# Substitutions in a minibinder modelled against a DUF5678 domain-containing protein

Target, a DUF5678 domain-containing protein from Chloroflexota: MMMNRNLVLYEEFVKYLIEQPALAESIPNGATLVFLPEDDPELYAANLELIEQARHDHAQVAAIRVKELVPPTRSRLIEPRLEPLAT

Starting binder, 90 residues: SALVDFYRRVKRYARSQRIPAEIGLEILGSLSGSTPRANIVVRFVPRPPNGEDPAEGATEEDYRPVRFPLIVPKREARELIRAIEEDAAQ

Predicted starting complex, target first:
Amino acid sequence: MMMNRNLVLYEEFVKYLIEQPALAESIPNGATLVFLPEDDPELYAANLELIEQARHDHAQVAAIRVKELVPPTRSRLIEPRLEPLAT
Amino acid sequence: SALVDFYRRVKRYARSQRIPAEIGLEILGSLSGSTPRANIVVRFVPRPPNGEDPAEGATEEDYRPVRFPLIVPKREARELIRAIEEDAAQ
């Protein structure tokens, strides 16, 4: 289920923010975070729809591209990057 | 449910790191009606670790919530609401 795969990414991102709080300063305040996992093309495509839904609802969207989700350690995200979105 | 399990794991992790974090739920639309799924947003508000002066003197910028959008079965959204309410009552 796509929900479960997103929940894993969300949990890992929370761990990353707690470990690296400076990242929060680069995220627009109150942003809706949508992940674009390059190692999961099916979820990537589904999450493009989440971006469209969030924009339809007038949310401030921050897209985070994830190259891969590594095996469990403390944080599994490798160099998450904020994607600039066209306005 | 997977959604409630996620909520509990994130709360437990934040607590283990001594972060006074707030987790909220926002429903986009209605949980009533015949459609089986709801658009929701889970809101996470991280704060600096306890025991430091910046946690006491934190500015508005230090309470920058992030929002996690999901499309979930309405049953799971209701279960999460109940879990949040139970935790608030304790």

The site had a helical face, including target L7, Y10, E11, V14 and I18, and a strand spanning T32 to F35, preceded by a loop from I27 to A31. The binder laid its first helix against the helical face and paired its third strand with the target's loop and strand. All structures and binding effects described here were predicted by computation, and none is an experimental finding.

Each mutant was compared with the baseline, the best design up to that point. Substitutions always refer to the binder.

## The first helix and the paired strand

Mutant 1 combined F to A at position 6, R to M at position 67 and L to M at position 70. It was predicted to destabilize the complex greatly and was dropped. Binder F6 had covered target L7, Y10 and E11, with L70 also against L7 and Y10. Binder R67 had made backbone hydrogen bonds with target A31 and L33 and a further bond to T32. The mutant could not be placed reliably, perhaps because it gave up both an aromatic ring and a polar side chain.

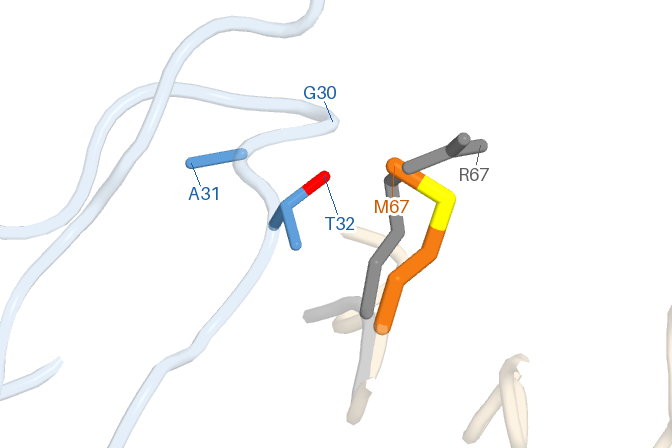
R to M at position 67 near target G30, A31 and T32, with the old side chain gray, the new one orange and target residues blue. Only one of the repeated predictions is pictured each time, with dashes for its possible hydrogen bonds; the text goes by what most predictions agree on, which may be fewer bonds.

Mutant 2 carried R to G at position 9, R to E at position 64 and V to E at position 66. It too was predicted to destabilize the complex severely and was rejected. Binder R9 had formed a salt bridge with target E11, R64 had hydrogen-bonded to the backbone of A24 and I27, and V66 had rested against L17 and L33. The binder shifted, none of the new residues held a consistent contact, and binder R67 lost its bond to target T32. Glutamate probably suited neither backbone carbonyls nor a hydrophobic patch.

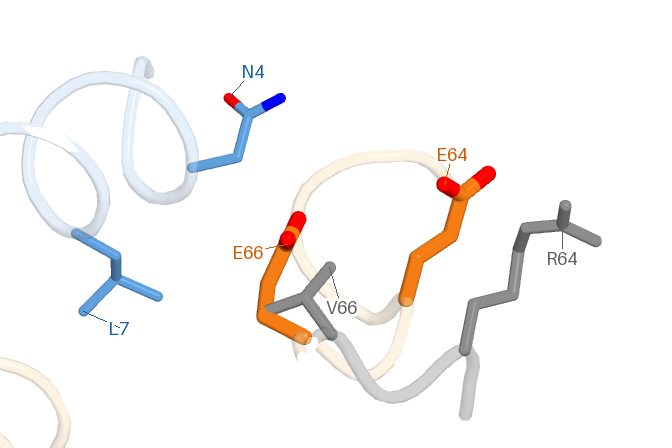
V to E at position 66 and R to E at position 64, with the old binder overlaid on the new pose and target N4 and L7 drawn.

## The flanks of the interface

Mutant 3, Q to F at position 17 with L to M at position 70, was predicted to destabilize the complex strongly and was set aside. Binder Q17 had touched target I18, and L70 had lain against L7 and Y10. No dependable binding mode emerged, and the old contacts did not explain why, since both replacements could in principle suit nonpolar neighbors.

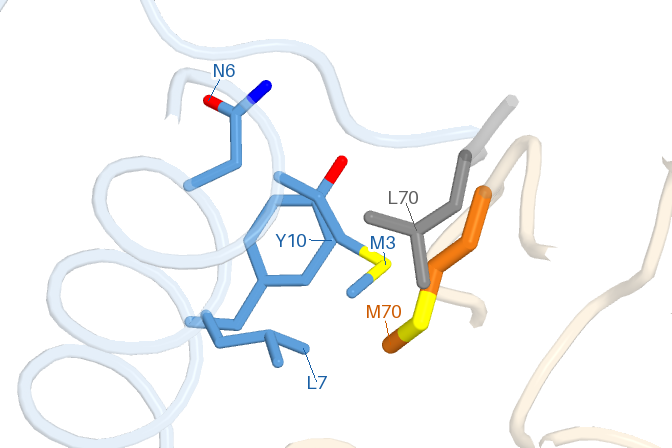
L to M at position 70, with target M3, N6, L7 and Y10.

Mutant 4 introduced L to M at position 3, N to Q at position 39 and P to L at position 73. A large destabilization was predicted, and the baseline stood. Binder L3, N39 and P73 had only grazed target L7, Q53 and M3, respectively. Such marginal contacts did not account for the uncertain placement of the mutant.

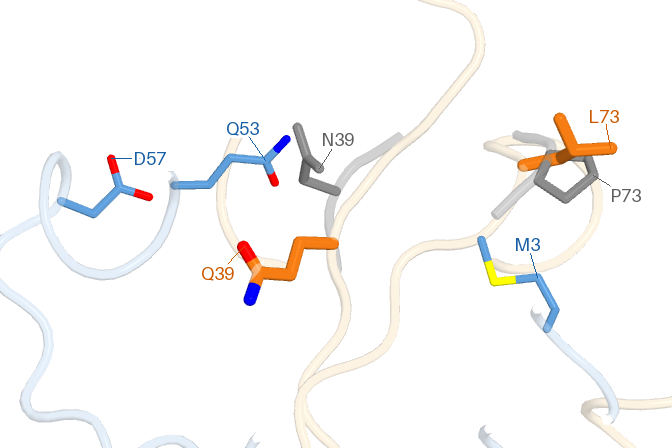
N to Q at position 39 and P to L at position 73, with target M3, Q53 and D57.

## The surface around target Y10

Mutant 5 paired Y to W at position 13 with F to W at position 68. The pair was predicted to destabilize the complex markedly and was not kept. Binder Y13 had lain across target K15 and I18, while F68 had nestled among Y10, F13, V14 and L33. The model found no convincing arrangement. Tryptophan may have been too large for the space at position 68, although that substitution was not tested alone.

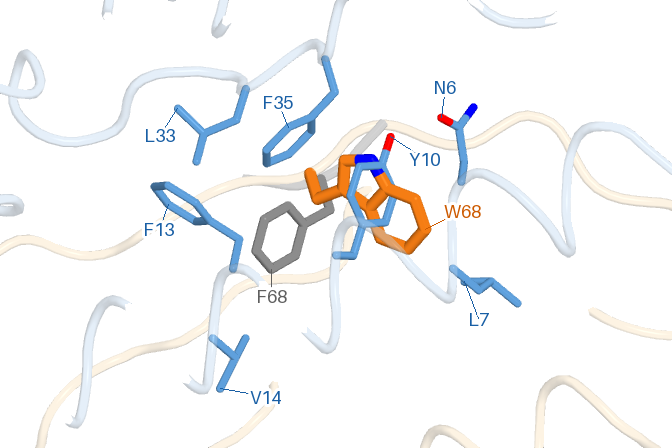
F to W at position 68, overlaid on the earlier pose, with target Y10, F13, V14, L33 and F35 among the residues drawn.

Mutant 6 comprised P to G at position 69, V to I at position 72 and E to I at position 76. It was discarded, being predicted to destabilize the complex heavily. Binder P69 had hydrogen-bonded through its backbone to target Y10 and leaned on T32. Binder V72 had contacted target M3, which E76 had just brushed. The mutant's position was unresolved. Glycine retains the backbone carbonyl but lacks proline's rigidity, so the strand may have loosened.

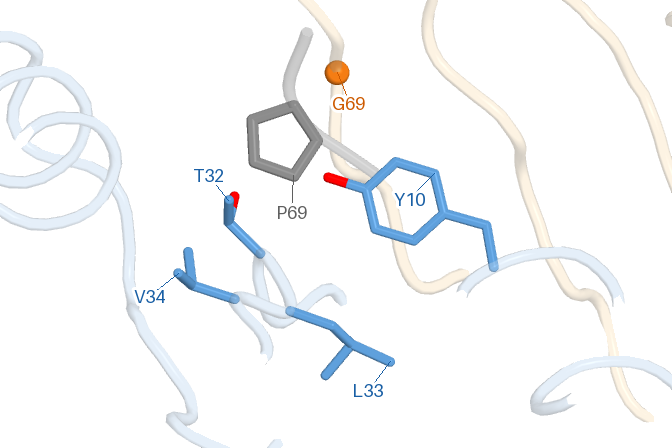
P to G at position 69, overlaid on the earlier pose, with target Y10, T32, L33 and V34.

In mutant 7, F to Y at position 6, N to V at position 39 and L to V at position 70 were predicted to destabilize the complex greatly, and none was retained. Binder F6 and L70 had shared target L7 and Y10, whereas N39 had hardly reached Q53. No reliable geometry was obtained. An added hydroxyl and a shorter side chain might each have disturbed the shared patch.

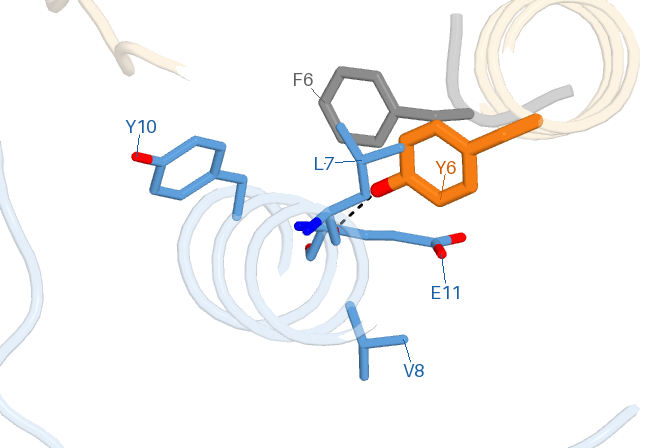
F to Y at position 6, with target L7, V8, Y10 and E11.

Mutant 8 contained L to S at position 3, A to G at position 14 and F to L at position 68. The predicted destabilization was large, leaving the baseline unchanged. Binder L3 and A14 had only skimmed target L7 and I18, but F68 had been central. The mutant could not be docked with confidence. Leucine may have fitted poorly beside target Y10 and F13, and glycine may have weakened the binder's helix.

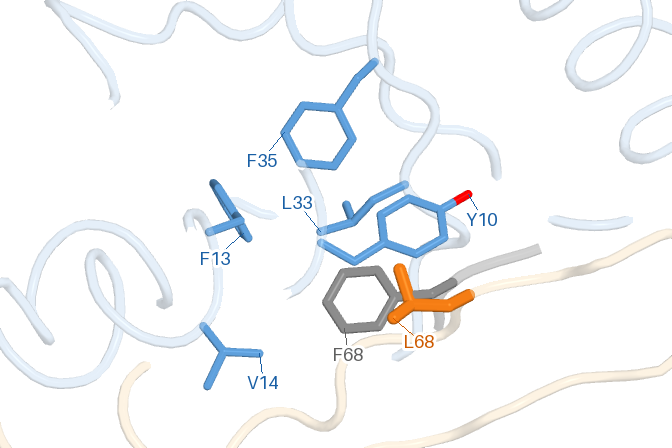
F to L at position 68, overlaid on the earlier pose, with target Y10, F13, V14, L33 and F35.

Mutant 9 joined V to L at position 66 with F to Y at position 68. It was predicted to destabilize the complex sharply and was abandoned. Both original residues had contacted target L33, with V66 also reaching L17. The binding mode became uncertain. Together with mutants 5 and 8, this suggested that phenylalanine's size and nonpolar ring suited position 68, though every replacement came with other substitutions.

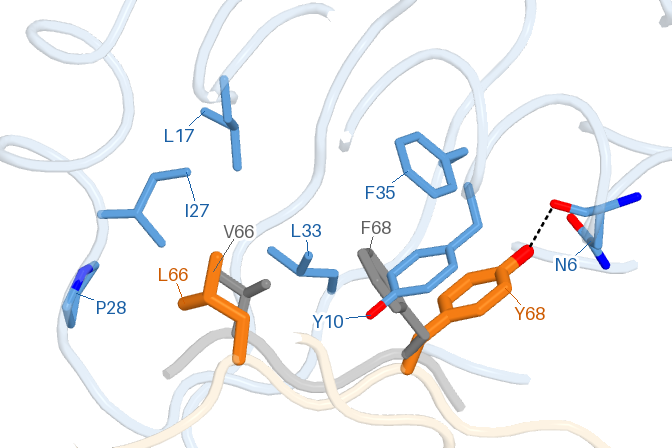
F to Y at position 68 and V to L at position 66, with target Y10, L17, L33 and F35 among the residues drawn.

## The first helix and the periphery

Mutant 10 brought together L to M at position 3, V to T at position 10 and I to L at position 71. These were predicted to destabilize the complex severely and were not adopted. Binder V10 had met target E11 and V14, I71 had met L50, and L3 had scarcely reached L7. No trustworthy model resulted. Threonine resembles valine in shape, but its polarity may have been unwelcome there.

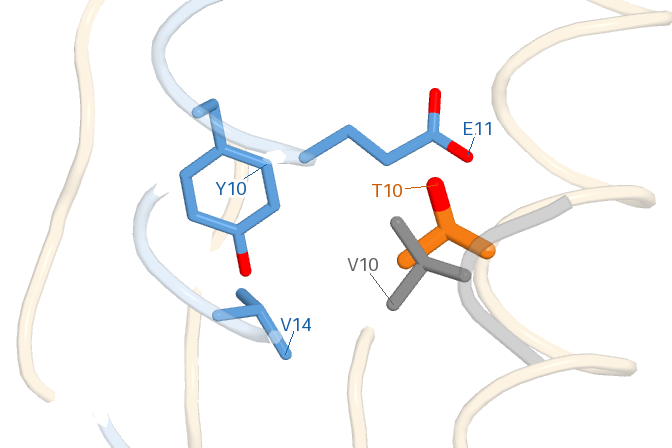
V to T at position 10, with target Y10, E11 and V14.

Mutant 11, L to F at position 3 with R to Q at position 37, was predicted to destabilize the complex strongly, so the baseline remained. Binder L3 had been at the fringe of target L7, and R37 had held no persistent contact. The mutant lacked a well-defined placement, which these contacts did not explain.

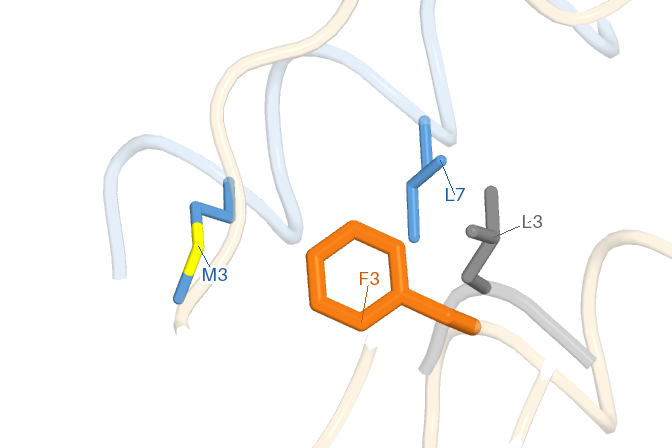
L to F at position 3, with target M3 and L7.

## The target's loop and the patch around L7

Mutant 12, R to K at position 64 with L to W at position 70, was predicted to stabilize the complex and became the baseline. Binder K64 preserved the hydrogen bonds to the backbone of target A24 and I27, lay against I27 and added a bond to N29. Binder W70 covered target M3 and L7, where leucine had met L7 and Y10.

Elsewhere, binder R37 gained a salt bridge with target D57, and I40 and V42 reached target Y10 and V14. Binder V10 and F44 lost contact with target V14, and V10 also left E11. The broad indole plausibly suited the target's nonpolar M3 and L7, but neither substitution was isolated.

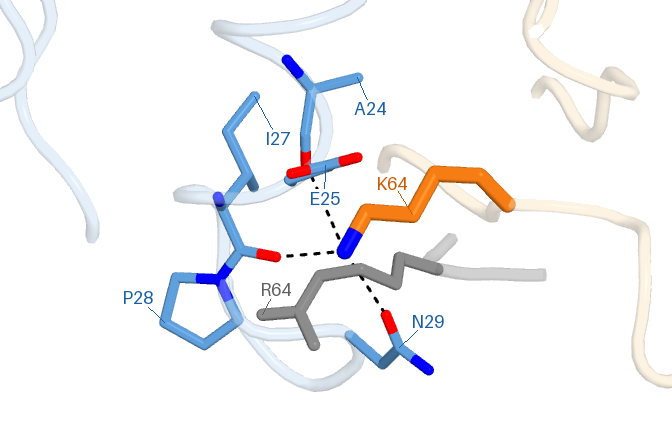
R to K at position 64, with target A24, E25, I27, P28 and N29.

Mutant 13 added F to W at position 6, P to L at position 36 and P to Q at position 65. It was predicted to stabilize the complex further and was carried forward as the baseline. Binder W6 kept phenylalanine's contacts with target L7, Y10 and E11 and hydrogen-bonded to the backbone of L7, as its ring NH allows. Binder P65 had rested on target N29, whereas Q65 bonded through its backbone to N29 and G30. Unlike proline, glutamine offers a backbone NH.

Position 36 had no lasting target contact before or after. Binder V10 regained target E11, while I40 left Y10 and K64 lost its bond to N29. The new hydrogen bonds may have contributed to the gain, but credit could not be divided.

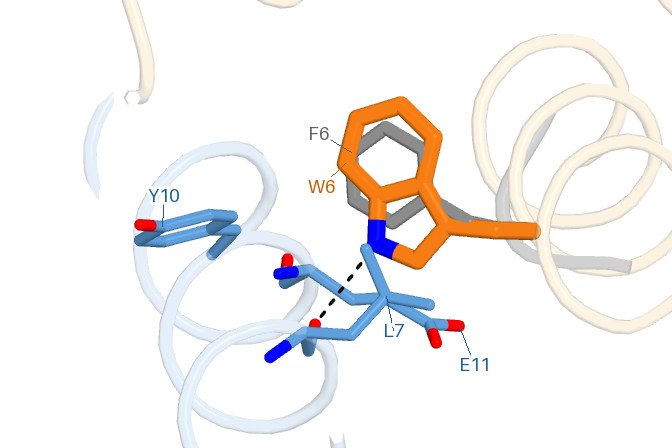
F to W at position 6, with target L7, Y10 and E11.

Mutant 14, K to R at position 64 with V to M at position 66, was predicted to leave stability essentially unchanged and was not adopted. Binder K64 had bonded to the backbone of target A24 and I27, but arginine only skirted these residues and N29. Binder M66 reached target L17 as well as L33, which valine already touched. A loss and a gain may have cancelled, or neither mattered much.

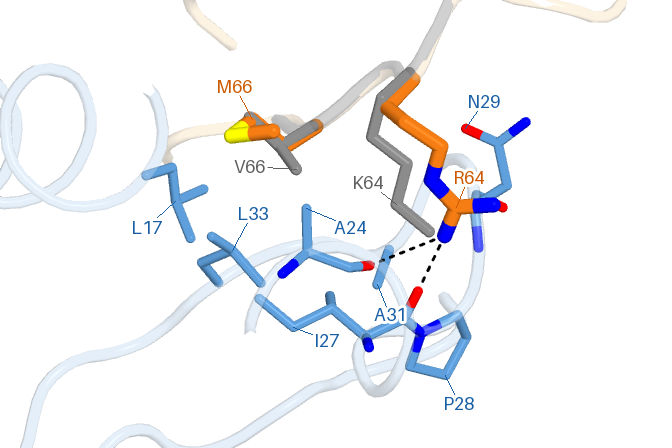
K to R at position 64 and V to M at position 66, with target L17, A24, I27, N29 and L33 among the residues drawn.

## Target I18 and the loop backbone

For mutant 15, F to L at position 44 with Q to N at position 65, little change in stability was predicted, and the baseline was retained. Binder F44 had lain against target L17 and I18, whereas leucine made only glancing contact with V14 and I18. Binder N65 preserved the backbone bonds to target N29 and G30 but no longer nestled against G30. Binder F68 and W70 picked up target F13 and N4, perhaps compensating, while V10 lost E11.

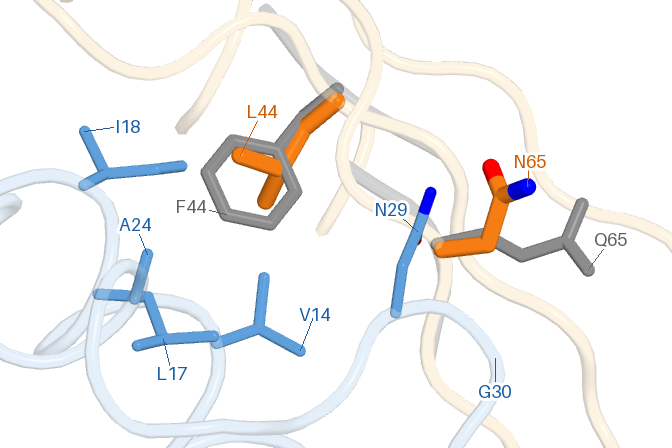
Q to N at position 65 and F to L at position 44, with target V14, L17, I18, A24, N29 and G30.

Mutant 16, Y to F at position 13 with Q to K at position 65, was predicted to neither stabilize nor destabilize the complex appreciably and was not kept. Binder F13 still covered target K15, I18 and E19 but lacked tyrosine's hydrogen bond to E19. Binder K65 reproduced glutamine's contacts with target N29 and G30. The ring at position 13 and the backbone at position 65 therefore seemed to matter more than the polar side-chain groups.

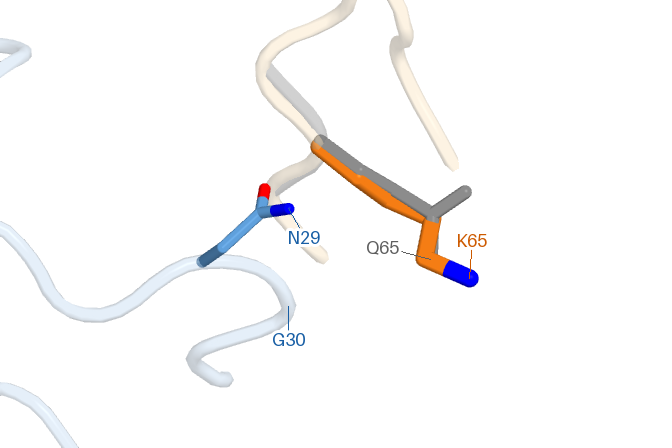
Q to K at position 65, with target N29 and G30.

## The resulting interface

The best design overall was mutant 13: SALVDWYRRVKRYARSQRIPAEIGLEILGSLSGSTLRANIVVRFVPRPPNGEDPAEGATEEDYKQVRFPWIVPKREARELIRAIEEDAAQ

It carried F to W at position 6, P to L at position 36, R to K at position 64, P to Q at position 65 and L to W at position 70. It was predicted to form a far more stable complex than the starting binder, and its interface was modelled with confidence.

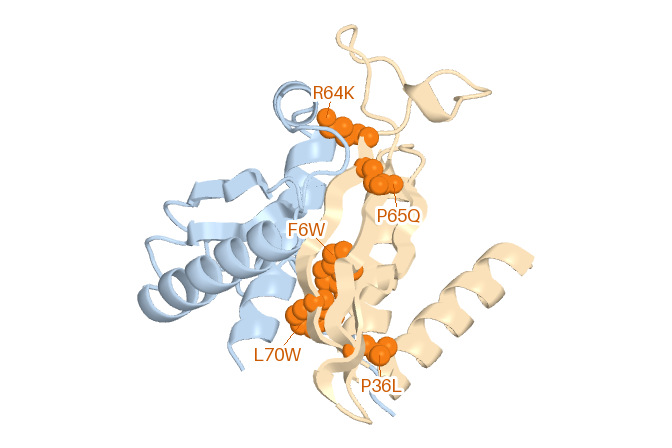
The whole final complex, with the target pale blue, the binder pale orange and side chains differing from the start as orange spheres.

The predictions favored a binder that paired with the target's backbone from G30 to L33 and covered the adjoining helical face with aromatic rings. The best model had tryptophans at binder positions 6 and 70 around target L7, F68 against target Y10, V14, L33 and F35, and an aromatic residue at position 13 over target I18. Binder R67 and P69 supported the strand pairing, K64 bonded to the backbone of target A24 and I27, and R9 and R37 formed salt bridges with target E11 and D57. Position 65 accepted glutamine, asparagine or lysine, all with a backbone NH, and position 66 accepted valine or methionine.

The predictions disfavored mutants that replaced F68, put glycine at position 69, shrank the side chain at position 6 or 70, or placed acidic residues at positions 64 and 66. Because substitutions were always made in groups, these preferences remained inferences about individual positions.